The starting design is a nanobody against a bacterial HicA family toxin, part of a type II toxin-antitoxin system.

Target sequence: MATLKIRDINKALLKKGFFSQESDHTFFYLFVNGQKTSIWTKYSHGEKEIGNPLIAQMASQTKLEKDQFMDLIRCPLSKEKYIDILKNNGHIK

Starting nanobody: EVQLVESGGGLVQAGGSLRLSCVASGIISDDDQTAWYRQPPGNERDWVATINDDITIYADSVKGRFTVSRDNAKNTLYLQMNSLEPEDTATYYCWDLLNRIWGQGTLVTVSS

The predicted pose of the binder on its target:
């Protein structure tokens, strides 16, 4: 059973090019070269950790397989490689 | 524990300028994201501007009029507001993502 701390998610997504916005959820939007892309994810307020269901949802929203999303948050998947994956899959230019 | 304190709000005539400050009482990480939000009377809190590292982004309604900046040595986030309009009347809040805290807000009233 995998879990991720919200603190680690926040730090990783900011490092990988996401900008957050607060509303009914905490949203993250990916920017590339100063331009907002169609890539986003979110989590609900009040969480300190997330488990497999929300991890899978965030992976899908960021256009990654679950293992790739875990690598994005835990560091092995770099911002540059993530952008390459998105371009190769046709999700961004 | 980090606390955020906004200041610089007040009454200003339309077309005027104000500079808001948000001072942090503790350590803010270099890789943190900080932002300005505002809540017009009787309305929801709306996003205004964000700074992450050296990159700034703005809501469409304030582009070209507002500038966000940060002085890391003073742990202070600034919002320079120019060409103010009555629709800019709101309580302005700063927000820090990694510490997940709001300031108490500072009121800006723009009169015609």

Numbering runs sequentially along each chain, without an antibody scheme. The binder's CDR2 covers target strand residue F19, while CDR3 reaches the helix bearing N10, K11 and L14. Q33 in CDR1 hydrogen-bonds to target S20, and framework residues Y37, W47, W95 and W102, with W95 counted as the start of CDR3, line target Q21 and E22.

All structures and binding effects described here are predicted, not measured. Each step mutates the reference, the best design up to that point.

## Step 1: position 55

The first mutation is I to T at position 55, where isoleucine rests against target F19. The variant shows essentially unchanged predicted binding and is not kept. Threonine still meets F19, so a smaller branched side chain apparently suffices.

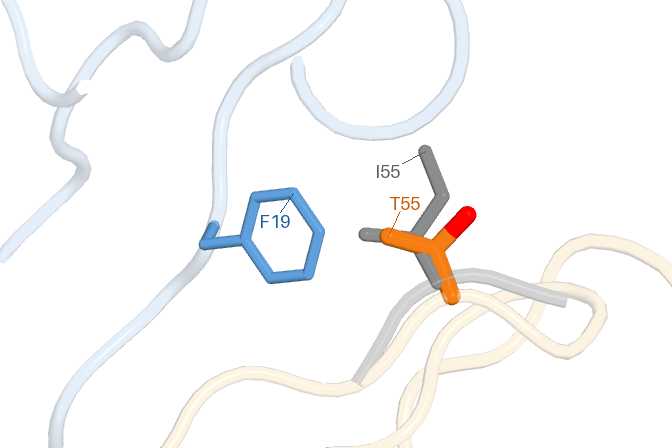
I to T at position 55 beside target F19, with the old side chain gray, the new one orange and the target blue. Here and below, any dashes link polar atoms that lie close in one sampled model; some don't hold up in repeat predictions, and the text doesn't count them.

## Step 2: positions 31, 50 and 55

This step combines D to L at position 31, T to S at 50 and I to S at 55. D31 grazes target L14; the other two touch F19. This form is predicted to grip less tightly and is dropped. L31 finds no lasting partner, and both serines stay on F19. Their thinner coverage of the ring may outweigh binder R100's new bonds to target E22 and T26.

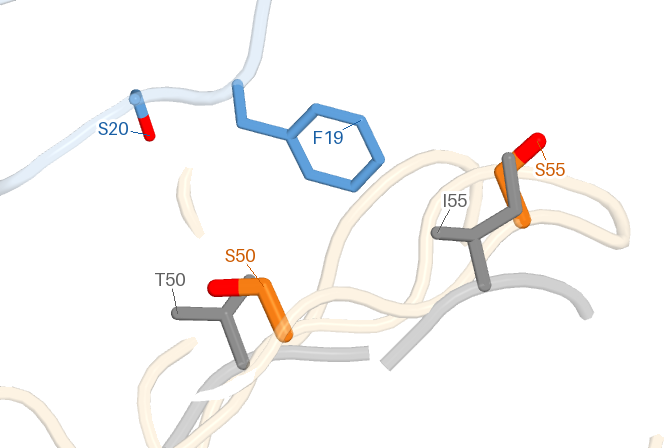
T to S at 50 and I to S at 55, with target F19 and S20.

## Step 3: positions 55, 97 and 98

The mutations are I to Q at position 55, L to I at 97 and L to P at 98. I55 touches target F19, L97 touches N10, L14, S20 and F28, and L98 touches N10, K11 and L14. The computed call is strongly unfavorable, and the reference stands. Q55 extends to target F31 and G34, but I97 loses F28 and P98 retains only L14. Poorer CDR3 packing is a plausible cause, though no mutation is isolated.

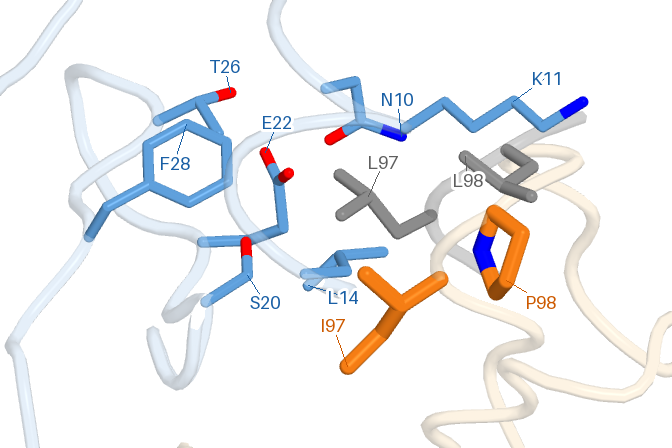
L to I at 97 and L to P at 98, with target N10, K11, L14, S20 and F28.

## Step 4: position 52

N to Y at position 52 replaces a small amide lying against target F19. Predicted binding improves, and this variant becomes the reference. Y52 leans on target L14, where its broad ring probably buries more nonpolar surface. Binder L98 leaves L14 and gains a backbone hydrogen bond to target R7.

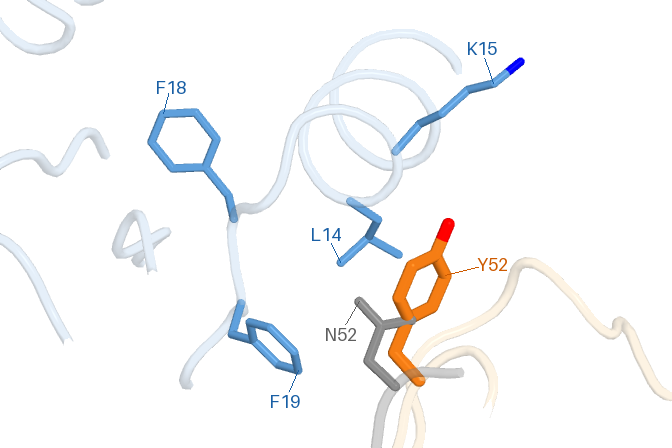
N to Y at 52, with target L14, K15, F18 and F19.

## Step 5: position 55

I to T at position 55, on target F19, is now tested alongside Y52. The variant is expected to bind on par with the reference, which stays. Threonine again preserves the contact.

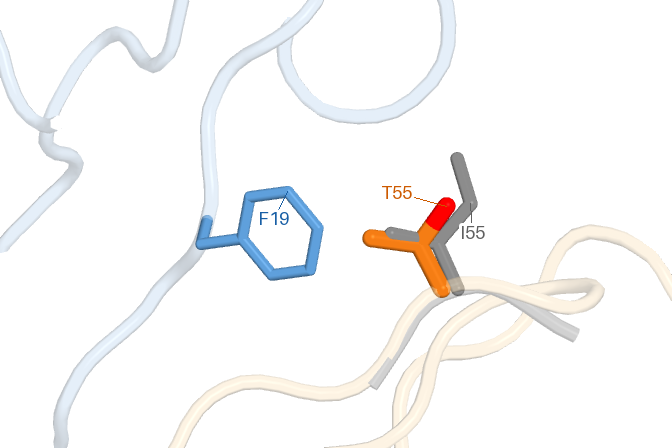
I to T at 55, with target F19.

## Step 6: positions 29, 33 and 57

This step makes S to E at position 29, Q to E at 33 and I to L at 57. S29 has no regular partner, Q33 meets target L14 and S20, and I57 covers F19 and F31. The variant shows better predicted binding, and all three mutations carry forward. E29 forms salt bridges with target R7 and K11, and E33 adds a hydrogen bond to S20 beyond the existing backbone one. L57 retains both aromatic partners, while binder Y52 now also reaches F19. The credit cannot be divided among the mutations.

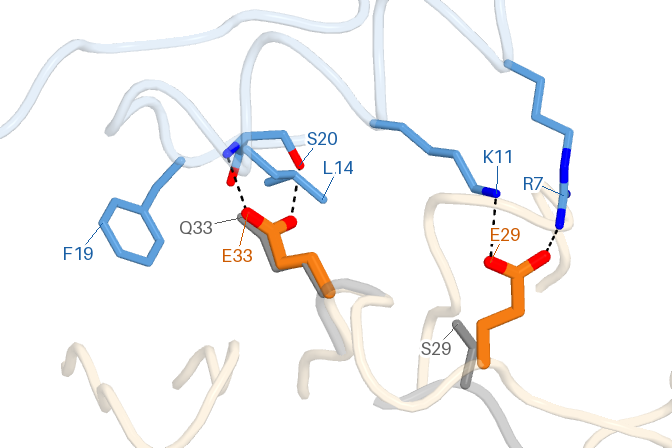
Q to E at 33 and S to E at 29, with target R7, K11, L14 and S20.

## Step 7: position 55

I to T at position 55 returns in the new reference, where isoleucine still touches target F19. This form is modelled to grip about as tightly and is not adopted. T55 maintains the contact, suggesting that isoleucine's extra bulk adds little.

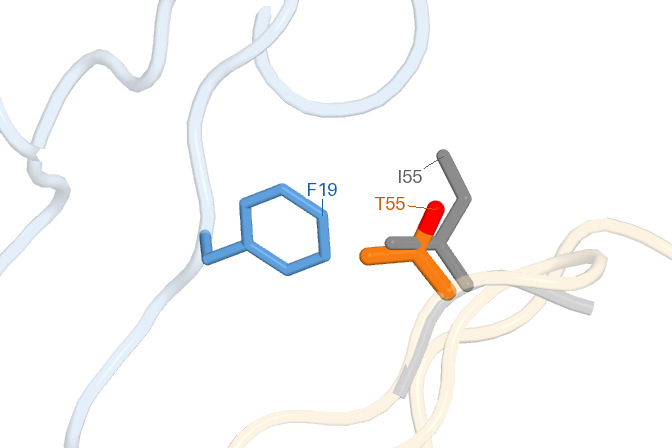
I to T at 55, next to target F19.

## Step 8: positions 57 and 97

L to N at position 57 accompanies L to D at 97. L57 covers target F19 and F31; L97 sits among N10, L14, S20 and F28. The predicted effect is strongly unfavorable, and both are discarded. The complex cannot be modelled reliably, leaving the new contacts unknown. Polar groups probably suit these largely hydrophobic sites poorly.

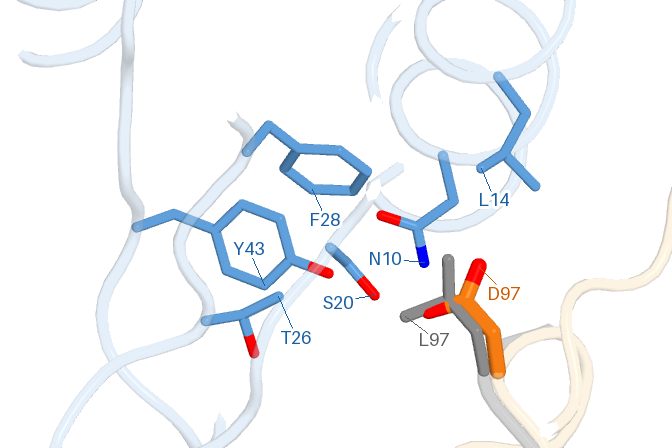
L to D at 97, laid onto the earlier design's pose, with target N10, L14, S20 and F28.

## Step 9: position 52

Y to E at position 52 replaces the ring spanning target L14 and F19. Predicted binding falls sharply, so tyrosine stays. No trustworthy binding arrangement emerges. A short, charged carboxylate is presumably a poor cover for this nonpolar patch.

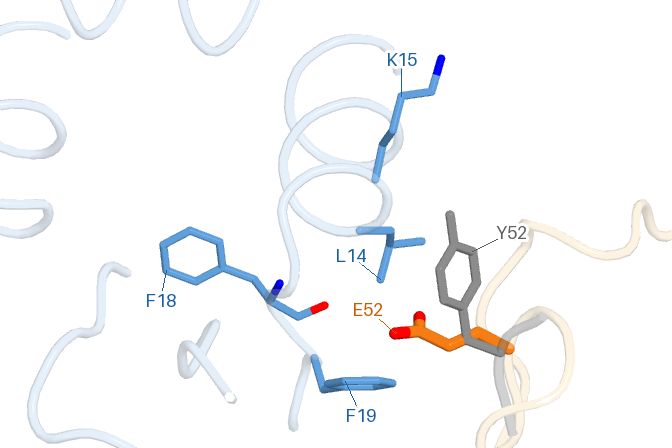
Y to E at 52, laid onto the earlier design's pose, with target L14 and F19.

## Step 10: position 29

E to D at position 29 shortens the side chain paired with target R7 and K11. The variant is expected to bind on par with the reference, and E29 remains. Aspartate only brushes those residues, implying that the salt bridges contribute little.

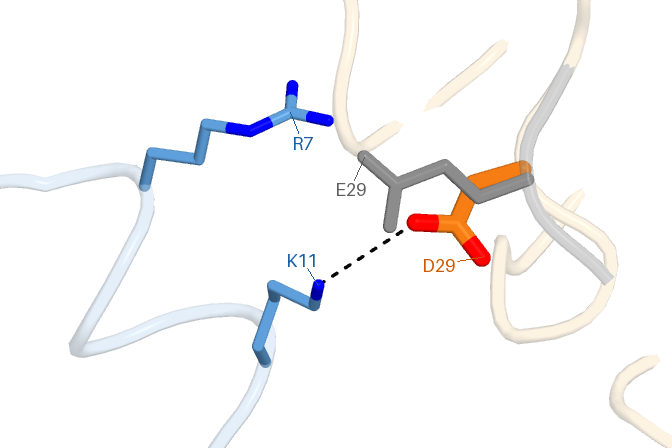
E to D at 29, with target R7 and K11.

## Step 11: positions 29 and 52

E to K at position 29 and Y to R at 52 alter the partners of target R7 and K11, and of L14 and F19, respectively. The variant shows poorer predicted binding and is set aside. R52 retains both partners and hydrogen-bonds to the backbone of target L14 and F18. K29 makes no sustained contact, perhaps because the target's positive charges repel it.

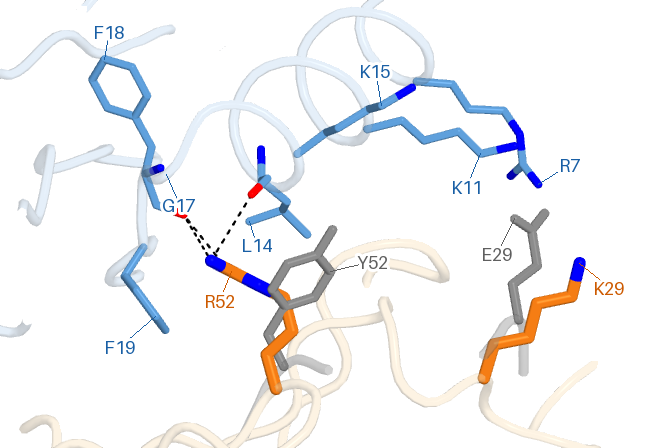
Y to R at 52 and E to K at 29, with target R7, K11, L14, F18 and F19.

## Step 12: positions 29 and 57

Here E to P at position 29 joins L to D at 57, replacing the residues that meet target R7 and K11, and F19 and F31. This form is predicted to grip far less tightly and is not retained. P29 is disengaged, and D57 touches only F31. Since the salt bridges seemed dispensable in step 10, the charge at 57 is the likelier cause, though proline may also distort CDR1.

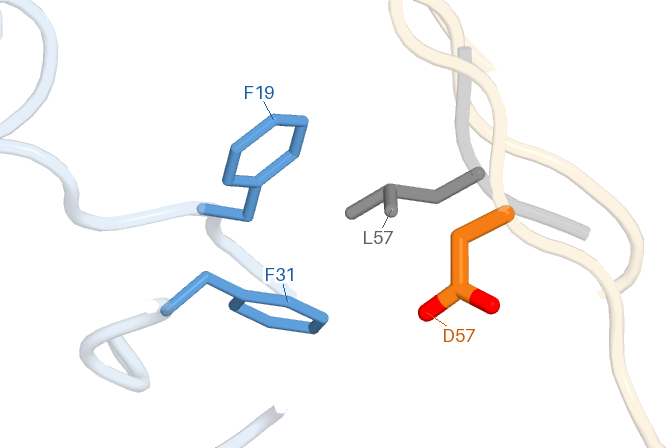
L to D at 57, with target F19 and F31.

## Step 13: positions 52 and 53

Y to R at position 52, on target L14 and F19, is paired with D to L at 53, which has no regular partner. The computed call is neutral, and the reference is unchanged. L53 stays free, while R52 lies along L14 and bonds to its backbone. Arginine's long aliphatic stem may substitute for the ring, which points tentatively to K29 as the liability in step 11.

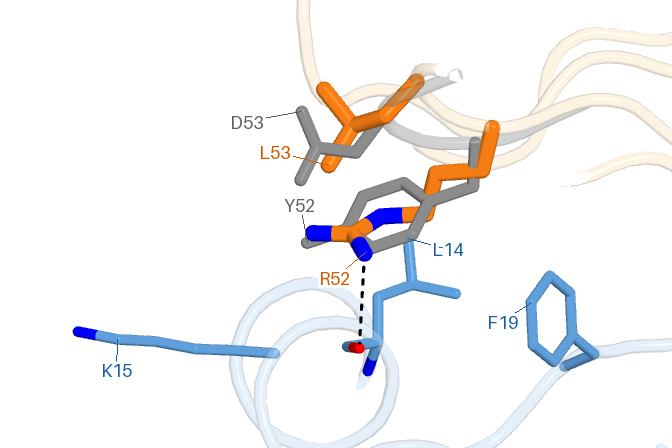
Y to R at 52 and D to L at 53, with target L14, K15 and F19.

## Step 14: positions 33, 57 and 98

The mutations are E to S at position 33, L to K at 57 and L to S at 98. E33 meets target L14 and S20, L57 meets F19 and F31, and L98 meets R7, N10 and K11. Predicted binding drops steeply, and none is kept. S33 loses the S20 hydrogen bonds, S98 disengages, and K57 brings a charge to both aromatic rings. Each could contribute.

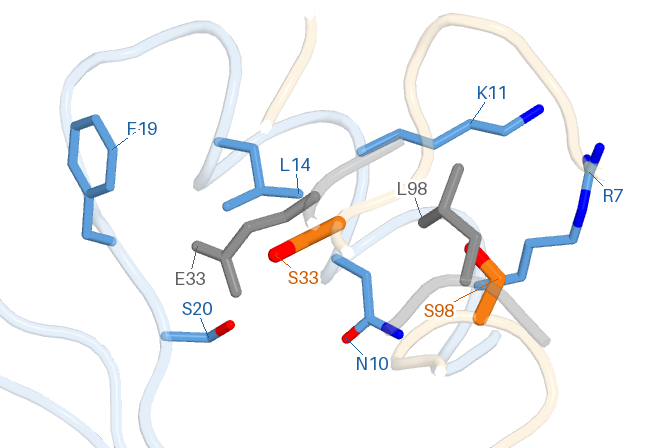
E to S at 33 and L to S at 98, with target R7, N10, K11, L14 and S20.

## Step 15: positions 98 and 100

L to Y at position 98 comes with R to K at 100. L98 contacts target R7, N10 and K11, while R100 by now bonds to E22, T26 and Y43. The variant is expected to be superior and becomes the reference. Y98 spans target N10, K11 and L14, and K100 still hydrogen-bonds to T26 and Y43. The salt bridges from binder positions 29 and 100 disappear, so broader coverage of the helix is a plausible, unisolated explanation.

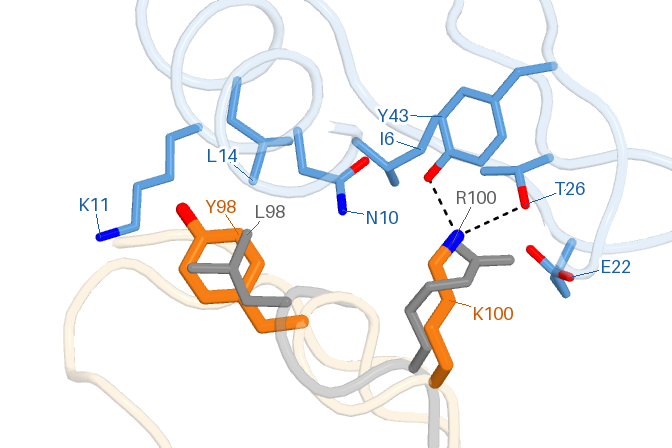
R to K at 100 and L to Y at 98, with target N10, K11, L14, E22, T26 and Y43.

## Step 16: position 33

E to H at position 33 replaces the residue touching target L14 and hydrogen-bonding to S20. The variant shows much poorer predicted binding and is rejected. H33 keeps only L14, and binder Y52 and I55 lose their contacts. The rigid ring probably cannot reproduce the S20 bonds and unsettles CDR2.

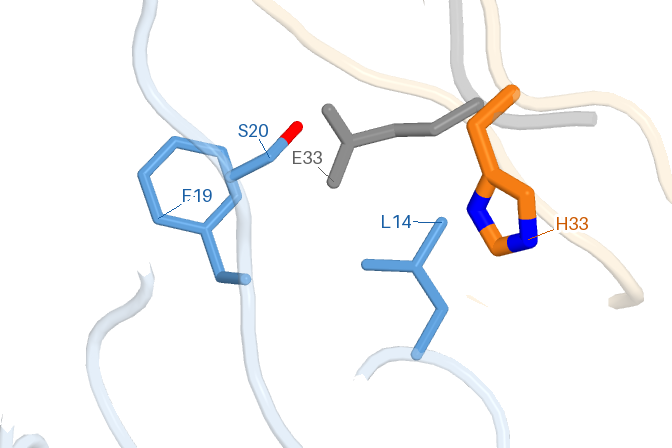
E to H at 33, with target L14, F19 and S20.

## The final design

The best design comes from step 15 and is predicted to bind far better than the start, with a confidently modelled interface. It carries E29, E33, Y52, L57, Y98 and K100.

Final nanobody: EVQLVESGGGLVQAGGSLRLSCVASGIIEDDDETAWYRQPPGNERDWVATIYDDITLYADSVKGRFTVSRDNAKNTLYLQMNSLEPEDTATYYCWDLYNKIWGQGTLVTVSS

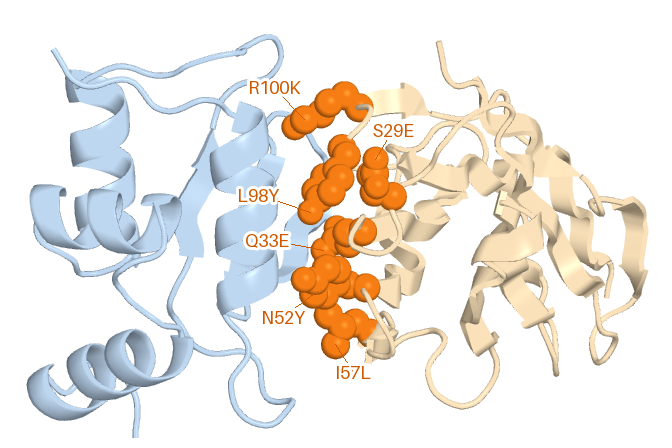
The final complex, with the target pale blue, the binder pale orange and side chains differing from the start as orange spheres.

The predictions favor a binder that covers the target's nonpolar surface and anchors to S20. At binder position 52, they favor a large side chain over target L14 and F19, with tyrosine preferred and arginine apparently tolerable. Position 57 suits leucine or isoleucine against F19 and F31, position 97 suits leucine reaching F28, and position 98 suits tyrosine along the helix. Position 33 calls for glutamate or glutamine bonded to S20, and position 100 for lysine or arginine bonded to Y43. The aromatic residues around target Q21 and E22 persist but are untested.

Position 55 accepts threonine, and the salt bridges at 29 appear optional. The clearest things to avoid are glutamate at 52 and histidine at 33. Polar or charged residues at 57 and 97, and serine or proline at 98, also accompany large predicted losses, though only in combination with other mutations.